Nanobody design against a bacterial eL8/eL30/eS12/Gadd45 domain protein

The binder covers a surface of helices and loops that presents phenylalanine rings, a proline and acidic glutamates. This surface belongs to a bacterial ribosomal protein eL8/eL30/eS12/Gadd45 domain-containing protein, and the binder is a 123-residue nanobody (VHH).

Target sequence: MMDHVNQTELLKTKVLRSLGMAQRAGRLASGEFMTEKEIQSFRATLVIVAEDASEQTKKKFRNKCEFYEIPFVCFSTMGELGKAIGKEQRASLALLDEGFTKAVLTKLEQIGGMQHEN

Starting nanobody: AVQLQASGGGFVQPGGSLRLSCAASGFTISTYAMGWFRQAPGKEREFVSAILRKSGRTYYADSVKGRFTISRDNSKNTVYLQMNSLRAEDTATYYCAARLYGISTKSSGYDYWGQGTQVTVSS

The predicted pose of the binder on its target:
């Protein structure tokens, strides 16, 4: 129990830190408008929506990611996502780089939090 | 080893047609989005076309829409580019590429690249 909980929190922290690195490298967009724009412009490689985002927001991005065949995950909270990239609350993010995407998906699979979506 | 091998280039007159092939070995193209790019001398490599792995939905650069058709044959592990109504500005080395997630119009978004095949549209 405690070892699994500690591993999960460490992996969650590593994912959030990776998002911060992607933001600083210019390889991340955030917010619903920019996330949607990056999907439609063929630049998004992974879309993350906060678990506490509205069901309407989750459905919108899940459907778009299915159409464009881009990985989609629900992860963390709007507060944590915003803090990780140096911003206010953020309901959605798009990674813009396959390297960052692979690293993040690997850690999410280890947490067991990767949904079987796209 | 993973390889993509583009072929089918050549010399053609304006208005003519060519069909490029890109055969993959060392991986299965059905798990990848596939794309074609081209590069003329002195220019950056530019997006031509791409095809999604699941839906098979296709995308084209504006300069080639209506003239080029991308397709794939998963049983032959091969992607094709049918090029019709060729113009002098289509002269370039053509490259095929593969990526895992969606398509990209940027060459930097692709993990695997083939050797190019030359297309020359003579005036």
């Amino acid at each position: 129990m405690m070892d699994h909980v500690n591993q999960t929190e460490l992996l969650k922290t590593k994912v959030l830190r990776s998002l911060g690195m992607a933001q600083r490298a210019g390889r991340l967009a955030s917010g619903e408008f920019m996330t949607e724009k990056e999907i439609q412009s063929f630049r998004a490689t992974l879309v993350i929506v906060a678990e506490d985002a509205s069901e309407q927001t989750k459905k919108k991005f899940r459907n778009k990611c299915e159409f464009y065949e881009i990985p989609f995950v629900c992860f963390s909270t709007m507060g944590e996502l915003g803090k990780a990239i140096g911003k206010e609350q953020r309901a959605s993010l798009a990674l813009l780089d396959e390297g960052f995407t692979k690293a993040v998906l690997t850690k999410l699979e280890q947490i067991g939090g990767m949904q079987h979506e796209n | 080893a993973v390889q993509l091998q583009a072929s089918g280039g050549g010399f053609v007159q304006p208005g003519g047609s060519l069909r490029l092939s890109c055969a993959a070995s060392g991986f299965t193209i059905s798990t990848y989005a596939m794309g074609w790019f081209r590069q003329a001398p002195g220019k950056e490599r530019e997006f031509v076309s791409a095809i999604l792995r699941k839906s098979g939905r296709t995308y084209y650069a504006d300069s080639v829409k209506g003239r080029f058709t991308i397709s794939r044959d998963n049983s032959k592990n091969t992607v094709y580019l049918q090029m019709n109504s060729l113009r002098a500005e289509d002269t370039a080395t053509y490259y095929c590429a593969a990526r895992l997630y969606g398509i990209s119009t940027k060459s930097s978004g692709y993990d695997y690249w083939g050797q190019g095949t030359q297309v020359t549209v003579s005036s």

All structures and binding changes here are computed, and none is confirmed by measurement. Numbering is sequential along each chain, with no antibody scheme, and residues are the binder's unless assigned to the target.

In the starting model, CDR2 residues L52 to S55 gather around target E69, which also shares a backbone hydrogen bond with G102 of CDR3. R57 meets target F67, while Y59 and I103 rest against target F42. Y101 covers target P71, T101 and L105. Salt bridges join R99 to target E98 and D111 to target K102. Each variant is made from the best design so far, and only improvements are carried forward.

1. The Y59E variant's predicted affinity is far lower than that of the starting design. Y59 in CDR2 lies against F42 in a target loop, and with glutamate the binder cannot be placed reliably. A short, charged side chain is probably a poor partner for that ring.

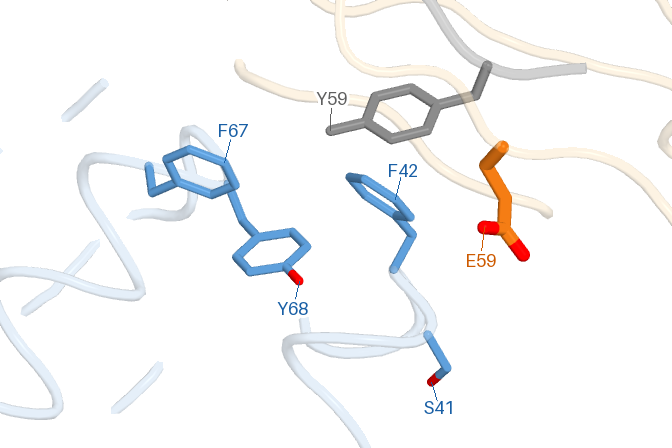
Y59E with target S41, F42, F67 and Y68, showing the old side chain in gray, the new one in orange and target residues in blue. Only one of the repeated predictions is pictured each time, with dashes for its possible hydrogen bonds; only those that persist from model to model count as bonds in the text.

2. Grafting R57T onto the starting design greatly loosens its predicted grip. R57 in CDR2 lies along the helical target residue F67 and hydrogen-bonds to its backbone. The variant has no dependable pose, and threonine is plausibly too short to do either job.

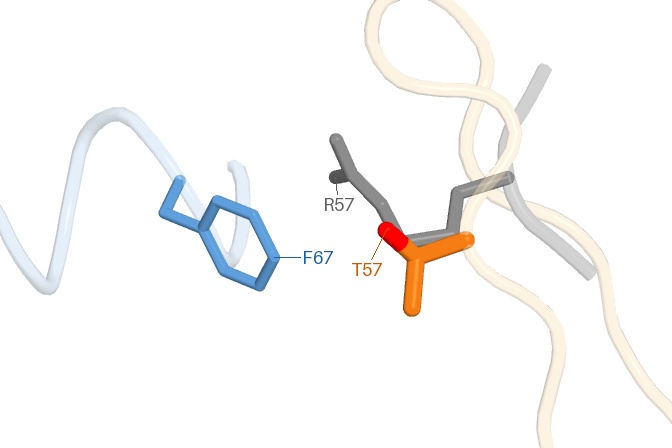
R57T beside target F67.

3. Predicted binding with R57I worsens sharply. Isoleucine offers a nonpolar surface for target F67, but its side chain cannot donate arginine's hydrogen bond. That loss may matter, although the modelled complex is too uncertain to show the new contacts.

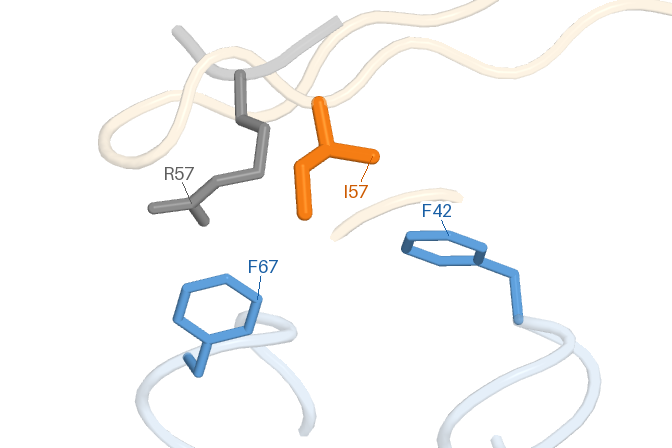
R57I with target F42 and F67.

4. The modelled interface after T105I is less stable. T105 in CDR3 only grazes target F42, whereas isoleucine sits firmly against it. Added nonpolar contact would ordinarily help, so the contacts do not explain this result.

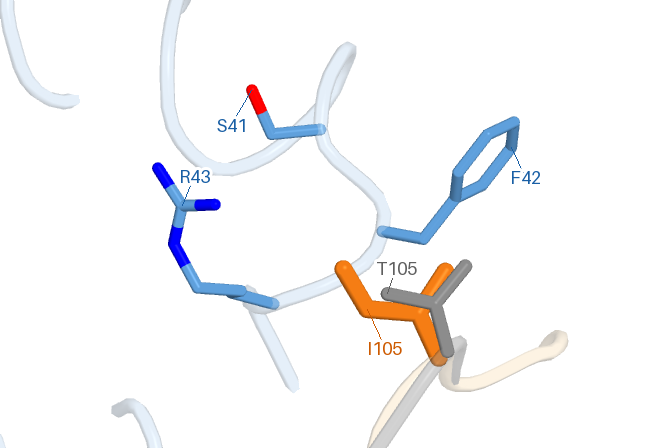
T105I near target S41, F42 and R43.

5. For R57L, the direction of predicted binding is steeply downward. No trustworthy pose replaces arginine's hold on target F67. Leucine branches farther from the backbone than isoleucine or threonine, so their shared failure seems to reflect lost reach or hydrogen bonding more than branching.

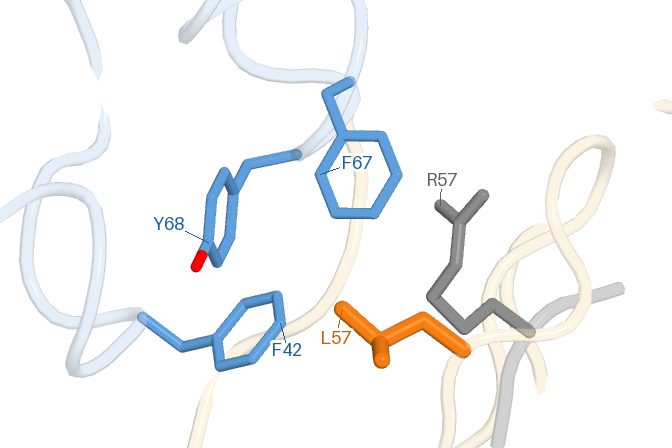
R57L with target F42, F67 and Y68.

6. The Y59H variant's computed affinity is far below that of the starting design. Histidine keeps a ring where tyrosine meets target F42, yet the binder's placement becomes uncertain. A smaller, more polar ring is apparently not enough.

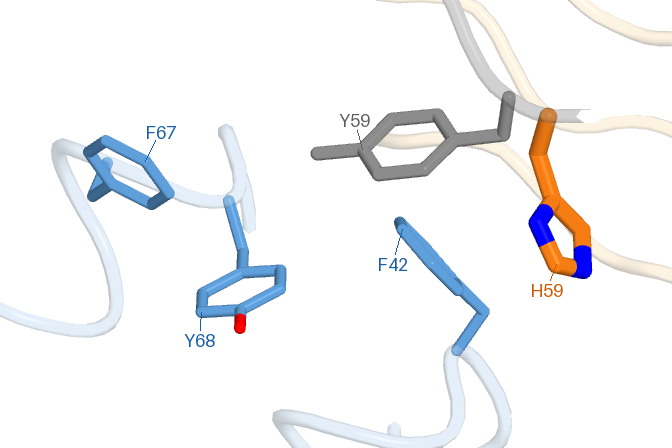
Y59H beside target F42, F67 and Y68.

7. Grafting L100R onto the starting design improves its predicted grip, and the mutation is carried forward. L100 in CDR3 only brushes target E98. Arginine makes no lasting target contact, and the salt bridge from D111 to target K102 disappears, so direct contacts do not account for the gain. One possibility is that extra positive charge suits the neighbourhood of target E98, which starts out close to the similarly charged D111.

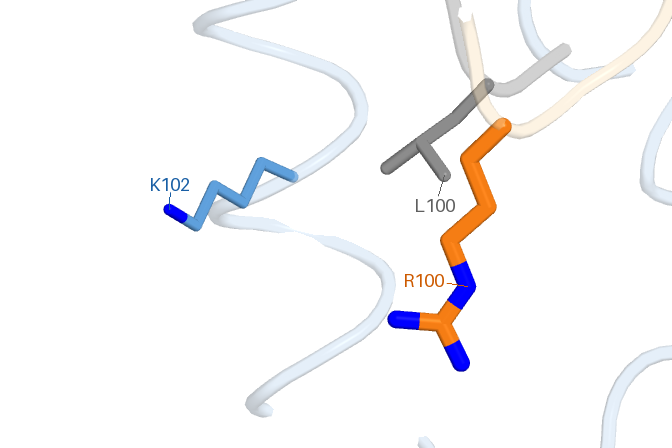
L100R with target K102.

8. Binding with R57I/I103W is predicted to worsen greatly against the best design so far, now the L100R variant. The original residues contact target F67 and F42 respectively, and the new ones cannot be located with confidence. R57I is already damaging alone, so the effect of tryptophan remains unknown.

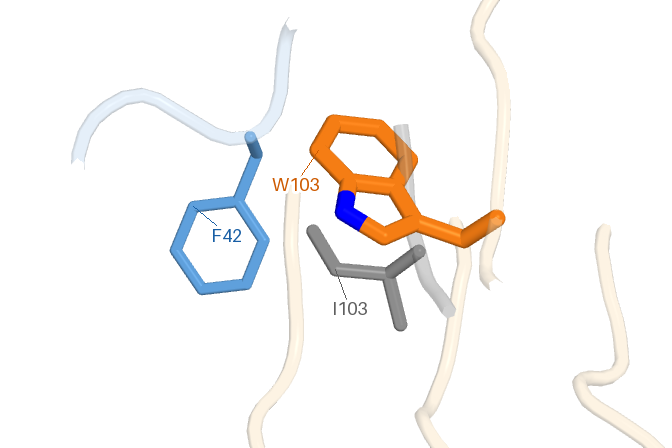
I103W beside target F42.

9. The modelled interface after R57K/Y59L is far less stable. K57 touches target F42, F67 and Y68 but lacks arginine's hydrogen bond to the target backbone. L59 still meets target F42, and L52 gains contact with target F42 and Y68. Meanwhile S55 loses a hydrogen bond to target E69, and Y101 leaves target L105. Broader packing seemingly cannot repay these losses, though neither mutation can be blamed alone.

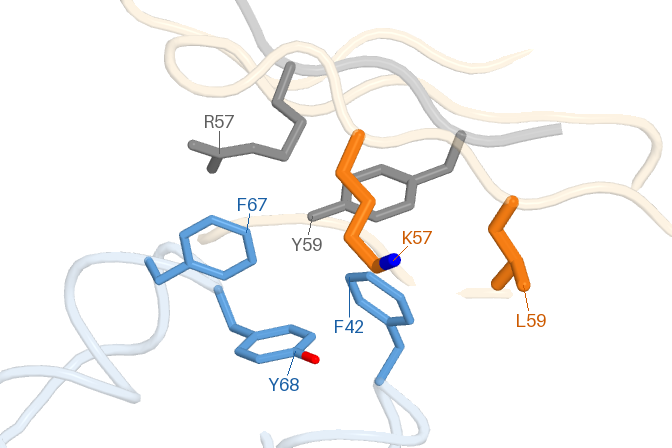
R57K/Y59L with target F42, F67 and Y68.

10. For T31I/K54Y, predicted binding moves sharply downward. T31 in CDR1 has no persistent target contact, while K54 lies against target E69 and bonds to it through the backbone. Removing a positive charge beside that glutamate is a plausible cause, but the mutations are not separated and the resulting pose is unreliable.

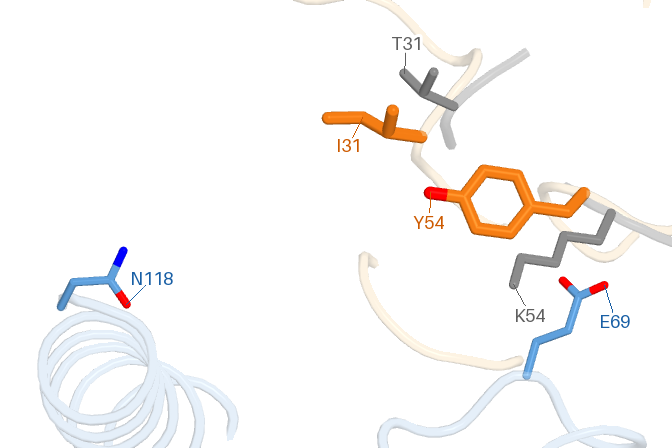
T31I/K54Y with target E69 and N118.

11. The R57K/Y101F variant's expected affinity is far lower than that of the best design so far. In that design, R57 bonds to the backbone of target F67, and Y101 contacts target P71, L105 and H116. The mutations preserve charge and ring but remove the guanidinium and hydroxyl groups, and no clear binding arrangement emerges. Either loss could contribute.

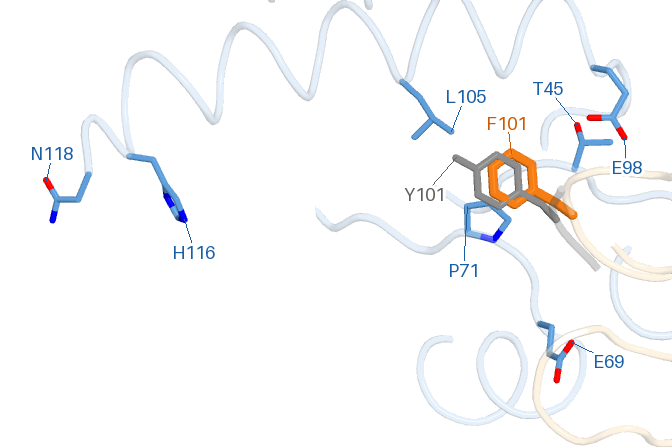
Y101F amid target residues including P71, L105 and H116.

12. Grafting R53K/Y59R onto the best design so far greatly loosens its predicted grip and leaves the pose unresolved. R53 bonds to target E69 through the backbone, which lysine could in principle also do. Suspicion therefore falls more on losing the tyrosine against target F42, as the single mutations at position 59 suggest.

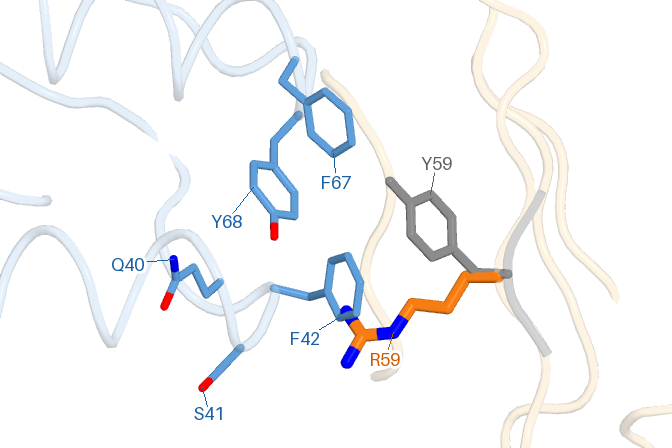
Y59R laid onto the earlier design's pose, with target Q40, S41, F42, F67 and Y68.

13. Predicted binding with Y59I worsens greatly. Isoleucine touches target F42 just as tyrosine does, so a lost partner is not the explanation. The site may need tyrosine's broad, flat ring or its hydroxyl, beyond simple nonpolar contact.

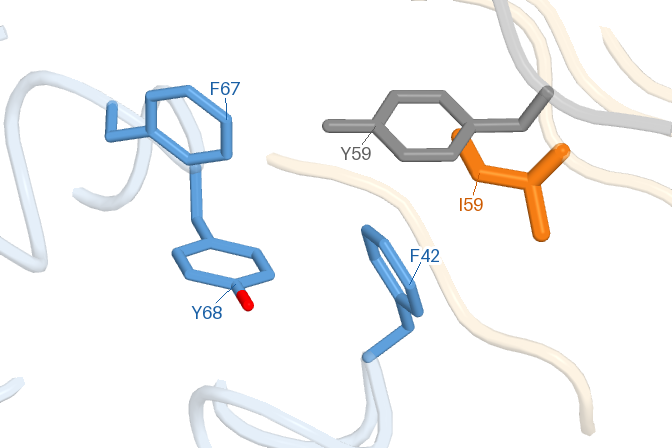
Y59I beside target F42, F67 and Y68.

14. The interface after Y101I is computed to be less stable. Isoleucine keeps contact with target P71 and picks up target T45, but gives up target L105 and H116. The longer aromatic side chain probably spans this patch better.

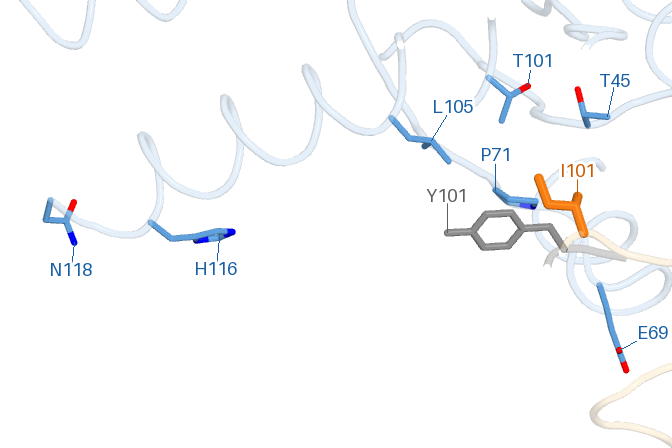
Y101I among target residues including T45, P71, L105 and H116.

15. For L52R, the predicted direction of binding is strongly downward. L52 rests against target E69, and although arginine might be expected to pair with that glutamate, the variant has no credible pose. Its length may disturb the hydrogen bonds that neighbouring CDR2 residues make there.

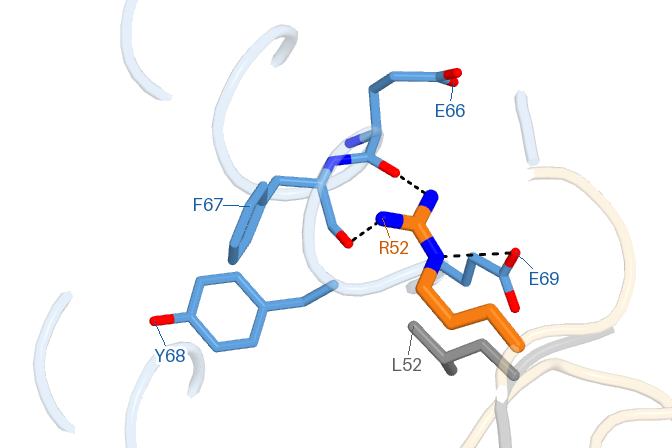
L52R with target E66, F67, Y68 and E69.

16. The Y59T/G109L variant's predicted affinity is far below that of the best design so far. Threonine removes the ring lying against target F42, while leucine adds bulk where G109 of CDR3 skims target E98. The new contacts are uncertain. The loss fits the other replacements of Y59, but the share due to G109L is unknown.

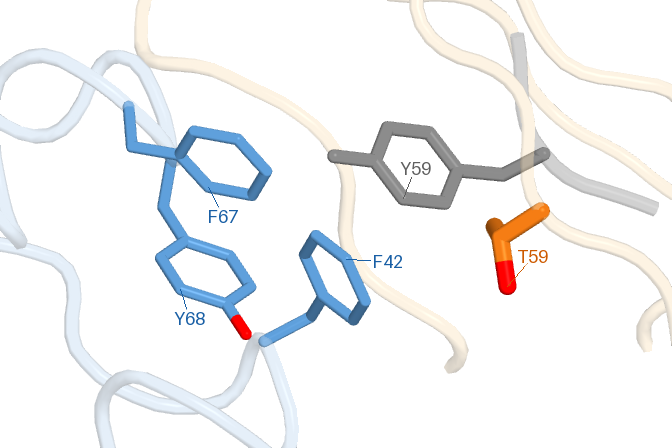
Y59T near target F42, F67 and Y68.

17. Grafting R99K/T105M onto the best design so far greatly improves its predicted grip, and both mutations are kept. K99 preserves the salt bridge to target E98, and M105 lies against target F42, as T105 does in the L100R design. Y101 gains a hydrogen bond to target H116 and loses contact with target L105. Flexible methionine may fit the phenyl ring better than branched threonine or isoleucine, or lysine may let CDR3 settle differently. Neither mutation is tested alone.

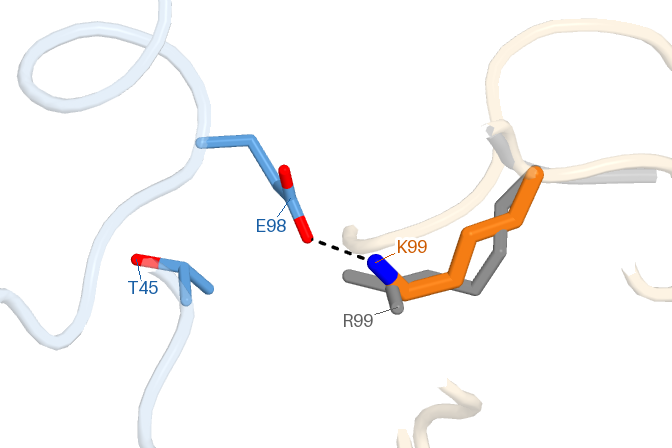
R99K with target T45 and E98.

The best design overall is R99K/L100R/T105M, with a confidently modelled interface and predicted binding far better than at the start.

Final nanobody: AVQLQASGGGFVQPGGSLRLSCAASGFTISTYAMGWFRQAPGKEREFVSAILRKSGRTYYADSVKGRFTISRDNSKNTVYLQMNSLRAEDTATYYCAAKRYGISMKSSGYDYWGQGTQVTVSS

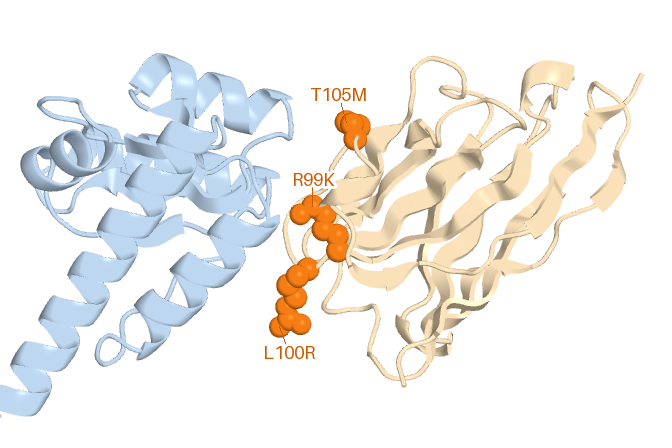
The whole final complex, with the target in pale blue, the binder in pale orange and the side chains changed by R99K/L100R/T105M as orange spheres.

The predictions favor a binder that surrounds target E69 with hydrogen bonds, from R53, K54, S55 and G102, and keeps a compact nonpolar L52 beside it. At the aromatic patch, they favor arginine at 57 to bond with the backbone of target F67, and tyrosine at 59 against target F42, joined by nonpolar I103 and M105. Tyrosine at 101 suits target P71, H116 and N118. Near target E98 they favor positive side chains: arginine at 100, and lysine at 99 when paired with M105.

The changes to avoid are replacements of R57 or Y59, since every variant carrying one has far weaker predicted binding, even when the substitution looks conservative. The predictions also disfavor arginine at 52, isoleucine at 101 or 105, and the T31I/K54Y pair.